# Nanobody binding to a Chloropicon ubiquitin-conjugating enzyme E2

The target is ubiquitin-conjugating enzyme E2 from Chloropicon.

Target sequence: MANIPRSFRLLEELERAEKGQVDGTISYGLDQEDDVNLVHWVASIMDRNGDLHSLKLECSPEYPNKPPKVYFTPRIDNKHVLPDGQVNTNFWMIKDWNSSYSIEKLLKAIRDNIILGRRM

Starting nanobody, numbered sequentially along the chain: QVQLQESGGGLEQPGGSLRLSCATSGVIYLIYIIGWYRQAPGKQRELVATFLPDGETYYADFVEGRFTISRDNAKNTVYLQMNGLRPEDTAVYYCHAFDRGGPGRPLEQYWGQGTQVTVSS

Structure prediction before any mutation:
Amino acid sequence: MANIPRSFRLLEELERAEKGQVDGTISYGLDQEDDVNLVHWVASIMDRNGDLHSLKLECSPEYPNKPPKVYFTPRIDNKHVLPDGQVNTNFWMIKDWNSSYSIEKLLKAIRDNIILGRRM
Amino acid sequence: QVQLQESGGGLEQPGGSLRLSCATSGVIYLIYIIGWYRQAPGKQRELVATFLPDGETYYADFVEGRFTISRDNAKNTVYLQMNGLRPEDTAVYYCHAFDRGGPGRPLEQYWGQGTQVTVSS
Repeated sequence: MANIPRSFRLLEELERAEKGQVDGTISYGLDQEDDVNLVHWVASIMDRNGDLHSLKLECSPEYPNKPPKVYFTPRIDNKHVLPDGQVNTNFWMIKDWNSSYSIEKLLKAIRDNIILGRRM
Repeated sequence: QVQLQESGGGLEQPGGSLRLSCATSGVIYLIYIIGWYRQAPGKQRELVATFLPDGETYYADFVEGRFTISRDNAKNTVYLQMNGLRPEDTAVYYCHAFDRGGPGRPLEQYWGQGTQVTVSS
């Protein structure tokens, strides 16, 4: 059986998000609907106070074999966030990325470990 | 909003050929993926061939170079040329698309009604 193409994987993830079939604190979608290559994504994560944190993601041609690049826009002050807003590639889910992970799973890990600061 | 109508199925001998057509109609705004699945009795529906968003094509391994997907944008039609048909190609063939039915509308999957392909054993 051949592997599912990148575009099928990303379109299924987009469909889930648009149908509200993701965690209620998470929202994501394409930055522009005419981005037919499915490269530029936007996301929001809700914190404990109900405030939204905005992110942008870039999915390379190697997704899901490689993780998206993730940026807080605007930048937040956190040890895992670089001066340009990028989530550092040493963040555990990015460093140890698995092709079975998803945009939702990555956003939940960022929520739990960067935004909420949950005890490990 | 998108409607998909397959045609061209039928009965063939092993080694024979068929050309399937999928006419698209309705409100067509952004088709990300359009192509063909098949489902044999008692089996799960499986991807056969598709156009990808960048205009490239994808074929399942079992196709083994025997099928060719093509399109005629003037006719809003996608074709599957099936050569070297085998009994195991017997299935209902479905046209499938990921599309937005208009600006700002949500992404949805669309399926045709299916066309039967039968290859005698």

All structures and binding effects here are computed predictions, with no experimental measurement behind them.

## CDR1 and CDR3 around target Glu33

Leu30Pro + Tyr32Thr is predicted to bind worse than the starting nanobody, which is the initial reference. Binder Leu30 originally rests against target Glu33, while Tyr32 covers target Leu11 and Leu38 and hydrogen-bonds to the Glu33 backbone. The new design cannot be placed reliably. Threonine may be too short to replace the ring, and proline may distort CDR1.

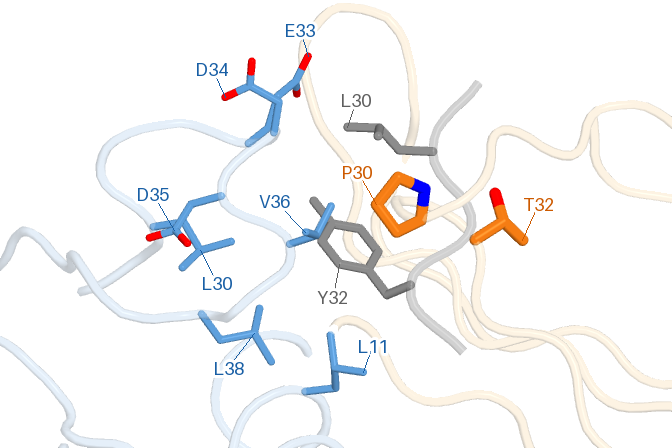
Leu30Pro + Tyr32Thr is overlaid on the reference pose, with old side chains gray, new ones orange and target residues, including Leu11, Glu33 and Leu38, blue. These views use one predicted model apiece and draw its polar contacts as dashes; the discussion ignores those that don't recur across predictions.

With Arg100Met + Leu107Asn, predicted affinity decreases sharply. In the reference, binder Arg100 forms salt bridges with target Glu18 and Glu33, and Leu107 lies against target Leu11, Leu14 and Glu15. No dependable complex emerges. Removing the positive charge could be responsible, as could putting a polar amide against the target's leucines.

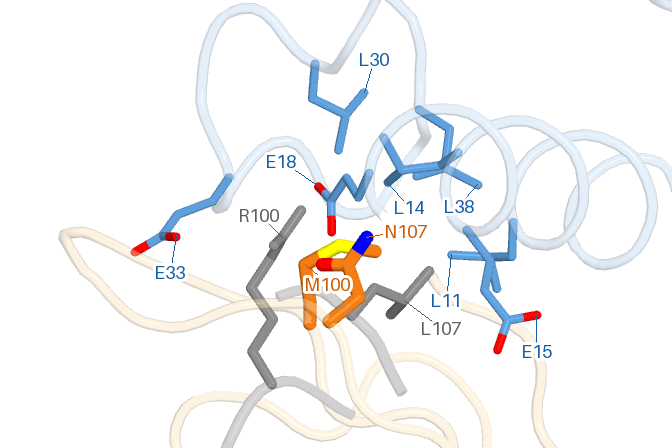
Arg100Met + Leu107Asn is overlaid on the reference pose near target Leu11, Leu14, Glu18 and Glu33.

Tyr29Ile + Ile33Gly leaves predicted binding about the same, so the reference stays. The binder's Tyr29 hydrogen bond to target Glu33 disappears, and Gly33 only grazes target Phe8, where Ile33 meets Ser7, Phe8 and Leu11. Binder Leu30 and Gly104 also lose their hold on target Glu33. New contacts may offset these losses: binder Leu47 reaches target Pro5, and binder Glu108 pairs with target Lys19.

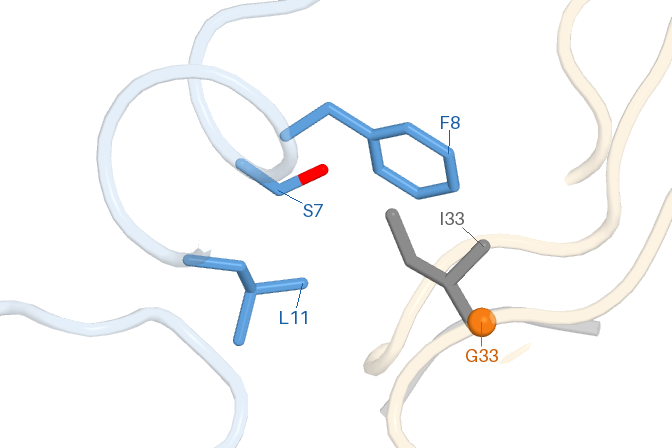
Ile33Gly is shown beside target Ser7, Phe8 and Leu11.

Tyr29Ile alone comes out far behind in the prediction. Isoleucine lacks the hydroxyl that binder Tyr29 offers target Glu33, and the binding pose becomes uncertain. Since the previous design tolerates the same change, glycine at binder position 33 appears to compensate for it.

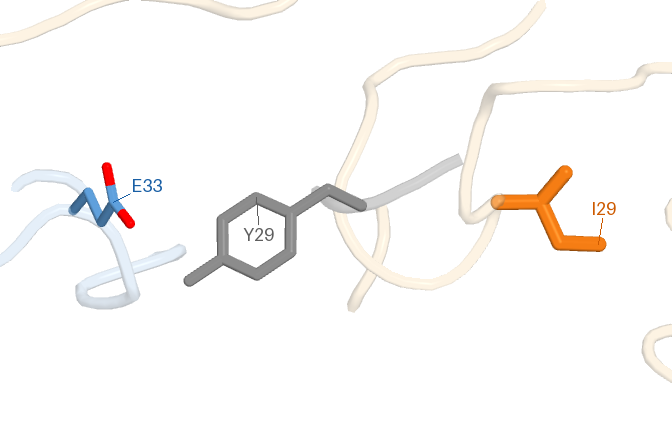
Tyr29Ile is overlaid on the reference pose beside target Glu33.

## CDR3 along the target helix

Gly101Ser + Pro106Ile is predicted to boost binding and becomes the reference. Neither new residue holds a steady contact, and the old proline only brushes target Glu18, so the benefit may come from a reshaped loop. Binder Arg105 gains a salt bridge to target Glu33 as binder Tyr29 and Gly104 let go of it. Binder Glu108 pairs with target Lys19, although it also approaches the like-charged target Glu15.

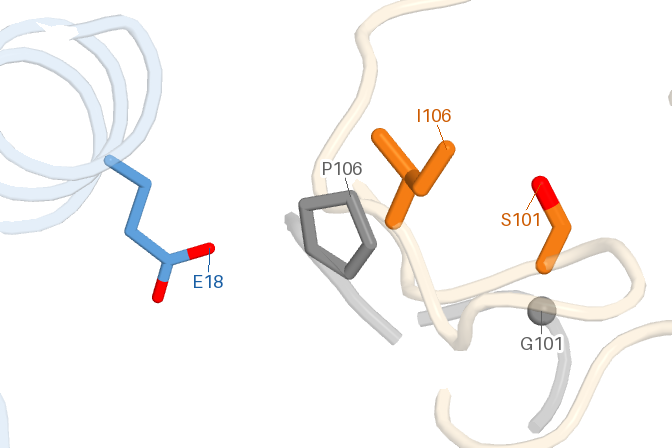
Gly101Ser + Pro106Ile is shown with target Glu18.

Leu107Phe underperforms badly in silico. The binder's leucine fits against target Leu14 and Glu15, whereas the phenylalanine design finds no convincing pose. Both side chains are hydrophobic, which suggests that a broad, rigid ring is a poor shape for this patch.

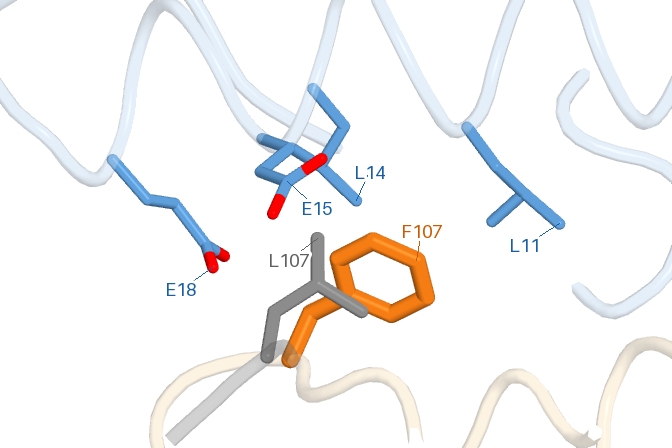
Leu107Phe is shown with target Leu11, Leu14, Glu15 and Glu18.

## The surface around target Phe8 and Leu11

Predicted affinity decreases steeply with Tyr32Gly + Leu52Ser. Binder Tyr32 contacts target Leu11 and the Glu33 backbone, while binder Leu52 only skims target Ser7 and Phe8. The altered complex is too uncertain to read. Losing the tyrosine is a plausible cause, but this design cannot separate the changes.

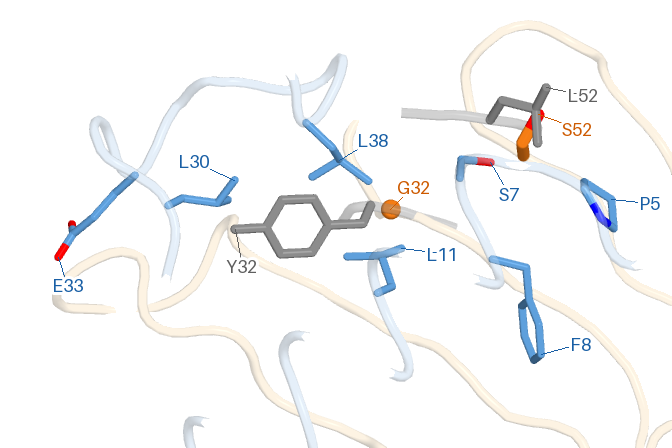
Tyr32Gly + Leu52Ser is shown near target Ser7, Phe8, Leu11 and Glu33.

Ile33Gly, now on its own, is predicted to bind better and is carried forward. It gives up the isoleucine's packing against target Phe8 and Leu11, keeping only a faint touch on Phe8. However, binder Leu52 and Phe98 now engage Phe8, and binder Leu107 reaches Leu11. Binder Phe98 and Glu108 leave target Glu15, which for Glu108 ends a like-charge approach. Removing the branched side chain may let its neighbors settle onto the helix.

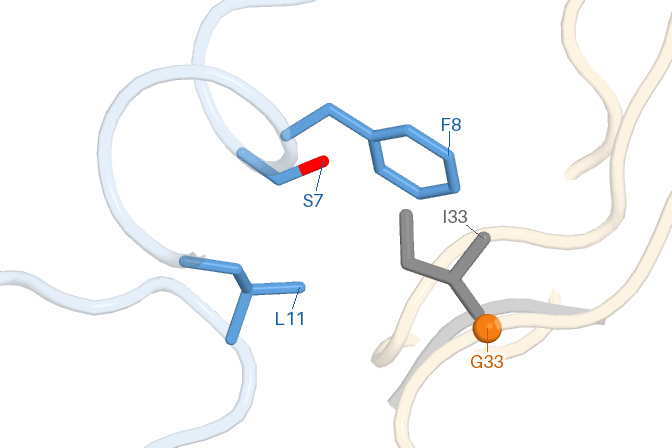
Ile33Gly is shown facing target Ser7, Phe8 and Leu11.

Tyr32Met is predicted to diminish binding greatly. The binder's tyrosine sits on target Leu11, and with methionine the nanobody has no well-defined placement. A flexible hydrophobic chain apparently cannot stand in for the flat, hydroxyl-bearing ring.

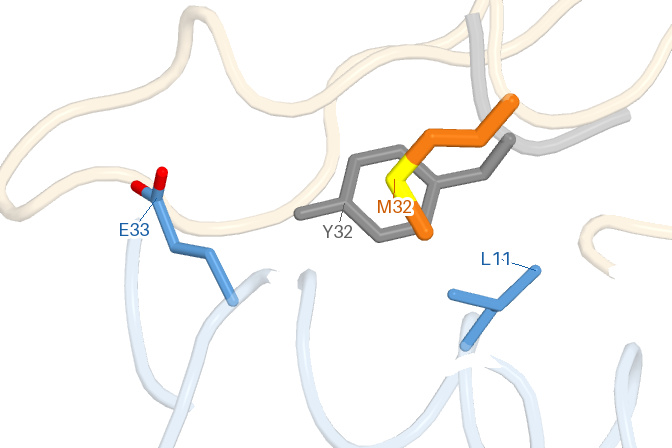
Tyr32Met is overlaid on the reference pose near target Leu11 and Glu33.

Leu30Thr + Leu107Ser falls far behind the reference in the prediction. Binder Ser107 keeps the contact with target Glu15 and the backbone hydrogen bond to target Glu18, but no longer reaches Leu11 or Leu14. Binder Pro53 also loses target Ser7 and Val36. Position 30 gives up only a glancing contact with target Glu33, so the lost hydrophobic packing at 107 is the likelier cause.

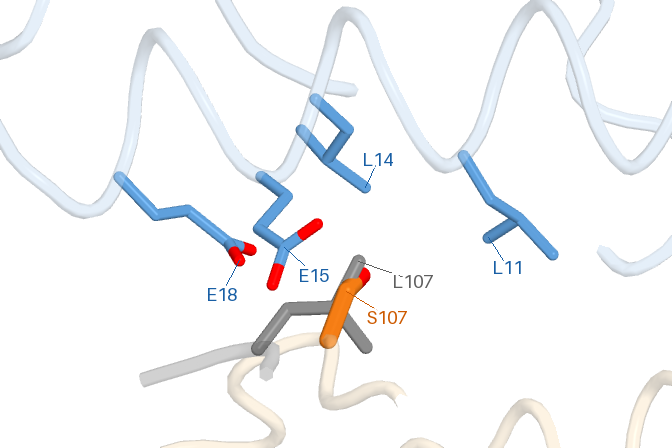
Leu107Ser is shown with target Leu11, Leu14, Glu15 and Glu18.

Tyr32His + Tyr58Ile + Phe98Met is predicted to bind much worse. In the reference, binder Tyr32 meets target Leu11, Tyr58 engages target Pro5 and the Asn3 backbone, and Phe98 spans target Phe8, Leu11 and Glu12. The replacements yield no trustworthy pose. Reduced aromatic surface may explain this, though no single change can be blamed.

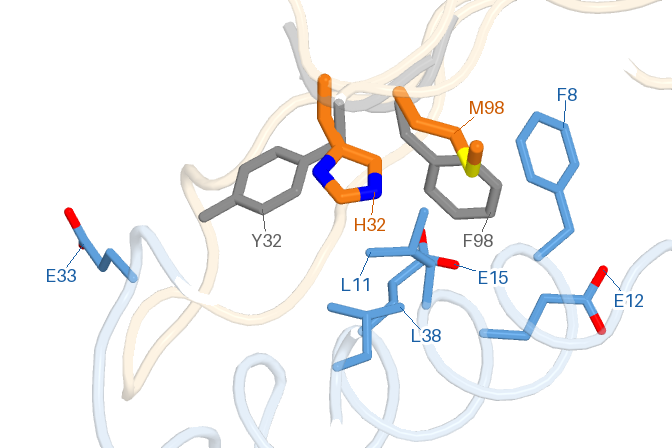
Tyr32His + Phe98Met is overlaid on the reference pose near target Phe8, Leu11, Glu12 and Glu33.

## The target's acidic side and the CDR2 edge

Arg100Tyr + Ile106Thr strongly underperforms in silico. Binder Arg100 bridges target Glu18 and Glu33, while Ile106 has only marginal contact with target Glu18 and Lys19. The new pose is unresolved, but neutral tyrosine cannot form salt bridges, making the lost charge a reasonable suspect.

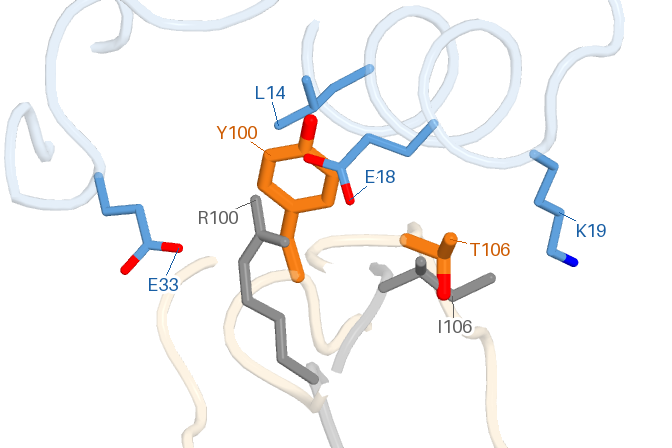
Arg100Tyr + Ile106Thr is overlaid on the reference pose near target Glu18, Lys19 and Glu33.

Leu52Gly + Pro53Ala + Arg100Ser brings a large decrease in predicted affinity. Binder Leu52 covers target Pro5 and Phe8, and Pro53 lies against target Ser7 and Val36. Shrinking both while removing the Arg100 salt bridges probably weakens nonpolar and charged contacts together, and no reliable pose results.

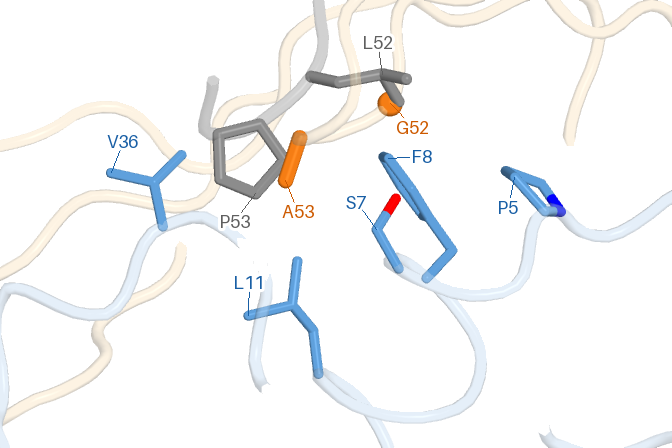
Leu52Gly + Pro53Ala is shown with target Pro5, Ser7, Phe8 and Val36.

Pro53Phe + Leu107Tyr + Gln109Lys comes out far behind in the prediction, with no clear binding geometry. Large rings replace the binder's proline at target Val36 and its leucine at target Leu11 and Leu14, and may crowd those sites. Lysine could in principle pair with target Glu15, but it replaces a glutamine that already hydrogen-bonds there.

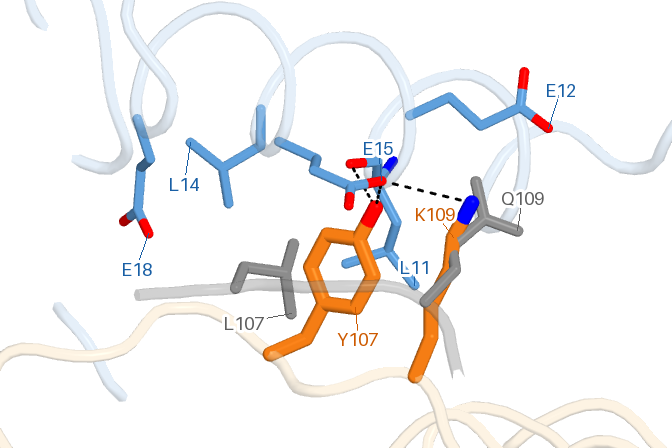
Leu107Tyr + Gln109Lys is shown with target Leu11, Leu14, Glu15 and Glu18.

Gln109Met alone is predicted to diminish binding severely. The binder keeps its backbone hydrogen bond to target Glu15 but loses the one from the side chain. Methionine is similar in length and has no side-chain donor, which points to the glutamine's amide as the useful feature.

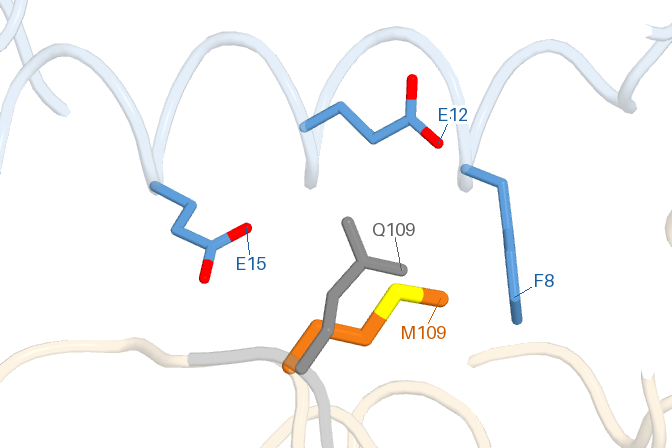
Gln109Met is shown beside target Phe8, Glu12 and Glu15.

Tyr32Glu + Tyr58Ala + Arg100Ile is predicted to bind far worse and cannot be positioned with confidence. The binder loses the rings that cover target Leu11 and Pro5, along with its Arg100 salt bridges to target Glu18 and Glu33. The added glutamate may also be repelled by this acidic surface.

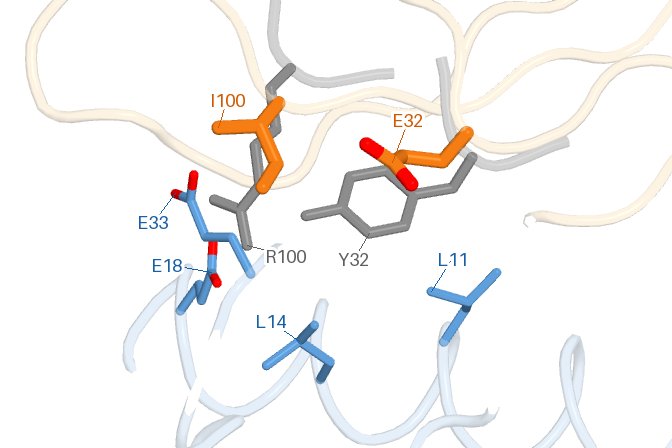
Tyr32Glu + Arg100Ile is overlaid on the reference pose near target Leu11, Glu18 and Glu33.

With Leu30Arg + Asp99Ile + Arg105Gly, predicted affinity increases, and all three changes are kept. Binder Arg30 lies against target Asp34, where leucine only grazes target Glu33. A positive charge should suit this acidic loop, although no salt bridge is modelled. Binder position 99 has no steady contact before or after, and Gly105, replacing an arginine that is by now disengaged, just brushes target Glu18. The contacts do not show which change drives the gain.

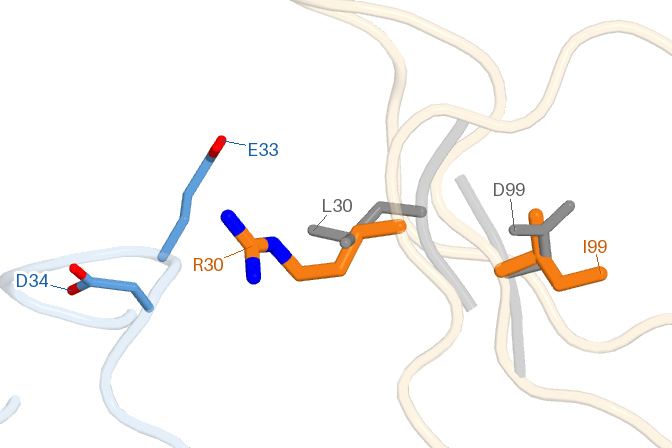
Leu30Arg + Asp99Ile is shown with target Glu33 and Asp34.

## The whole interface

The best design carries Leu30Arg + Ile33Gly + Asp99Ile + Gly101Ser + Arg105Gly + Pro106Ile. It is predicted to bind far better than the starting nanobody, with a confidently modelled interface.

Final sequence: QVQLQESGGGLEQPGGSLRLSCATSGVIYRIYGIGWYRQAPGKQRELVATFLPDGETYYADFVEGRFTISRDNAKNTVYLQMNGLRPEDTAVYYCHAFIRSGPGGILEQYWGQGTQVTVSS

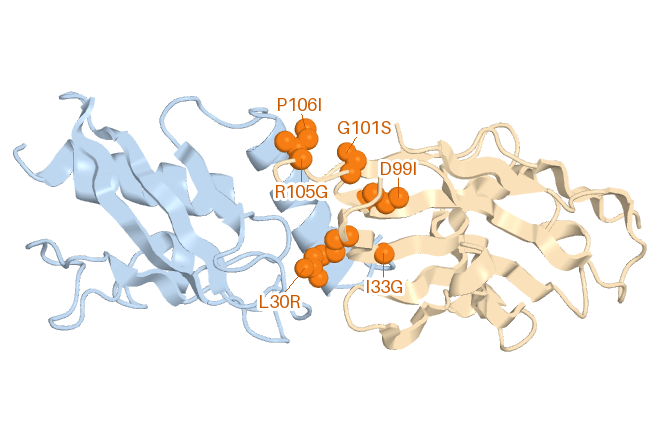
The final complex is shown with the target pale blue, the binder pale orange and the side chains that differ from the start as orange spheres.

The predictions favor a binder that closely covers the hydrophobic helix face formed by target Phe8, Leu11 and Leu14. Single changes support tyrosine at binder position 32, leucine at 107 and glycine at 33, which seems to make room for its neighbors. Binder Phe98 extends this cover, and Leu52, Pro53 and Tyr58 carry it toward target Pro5 and Val36, although these positions are tested only in combination.

Around that face, the predictions favor partners for the target's acidic residues: a hydrogen-bonding glutamine at binder position 109 for target Glu15 and, on evidence from combined changes, arginine at 100 for target Glu18 and Glu33 and perhaps arginine at 30 near target Asp34. They disfavor replacing binder Tyr32, placing aromatic or small polar residues at 107, removing the side-chain donor at 109 and neutralizing position 100.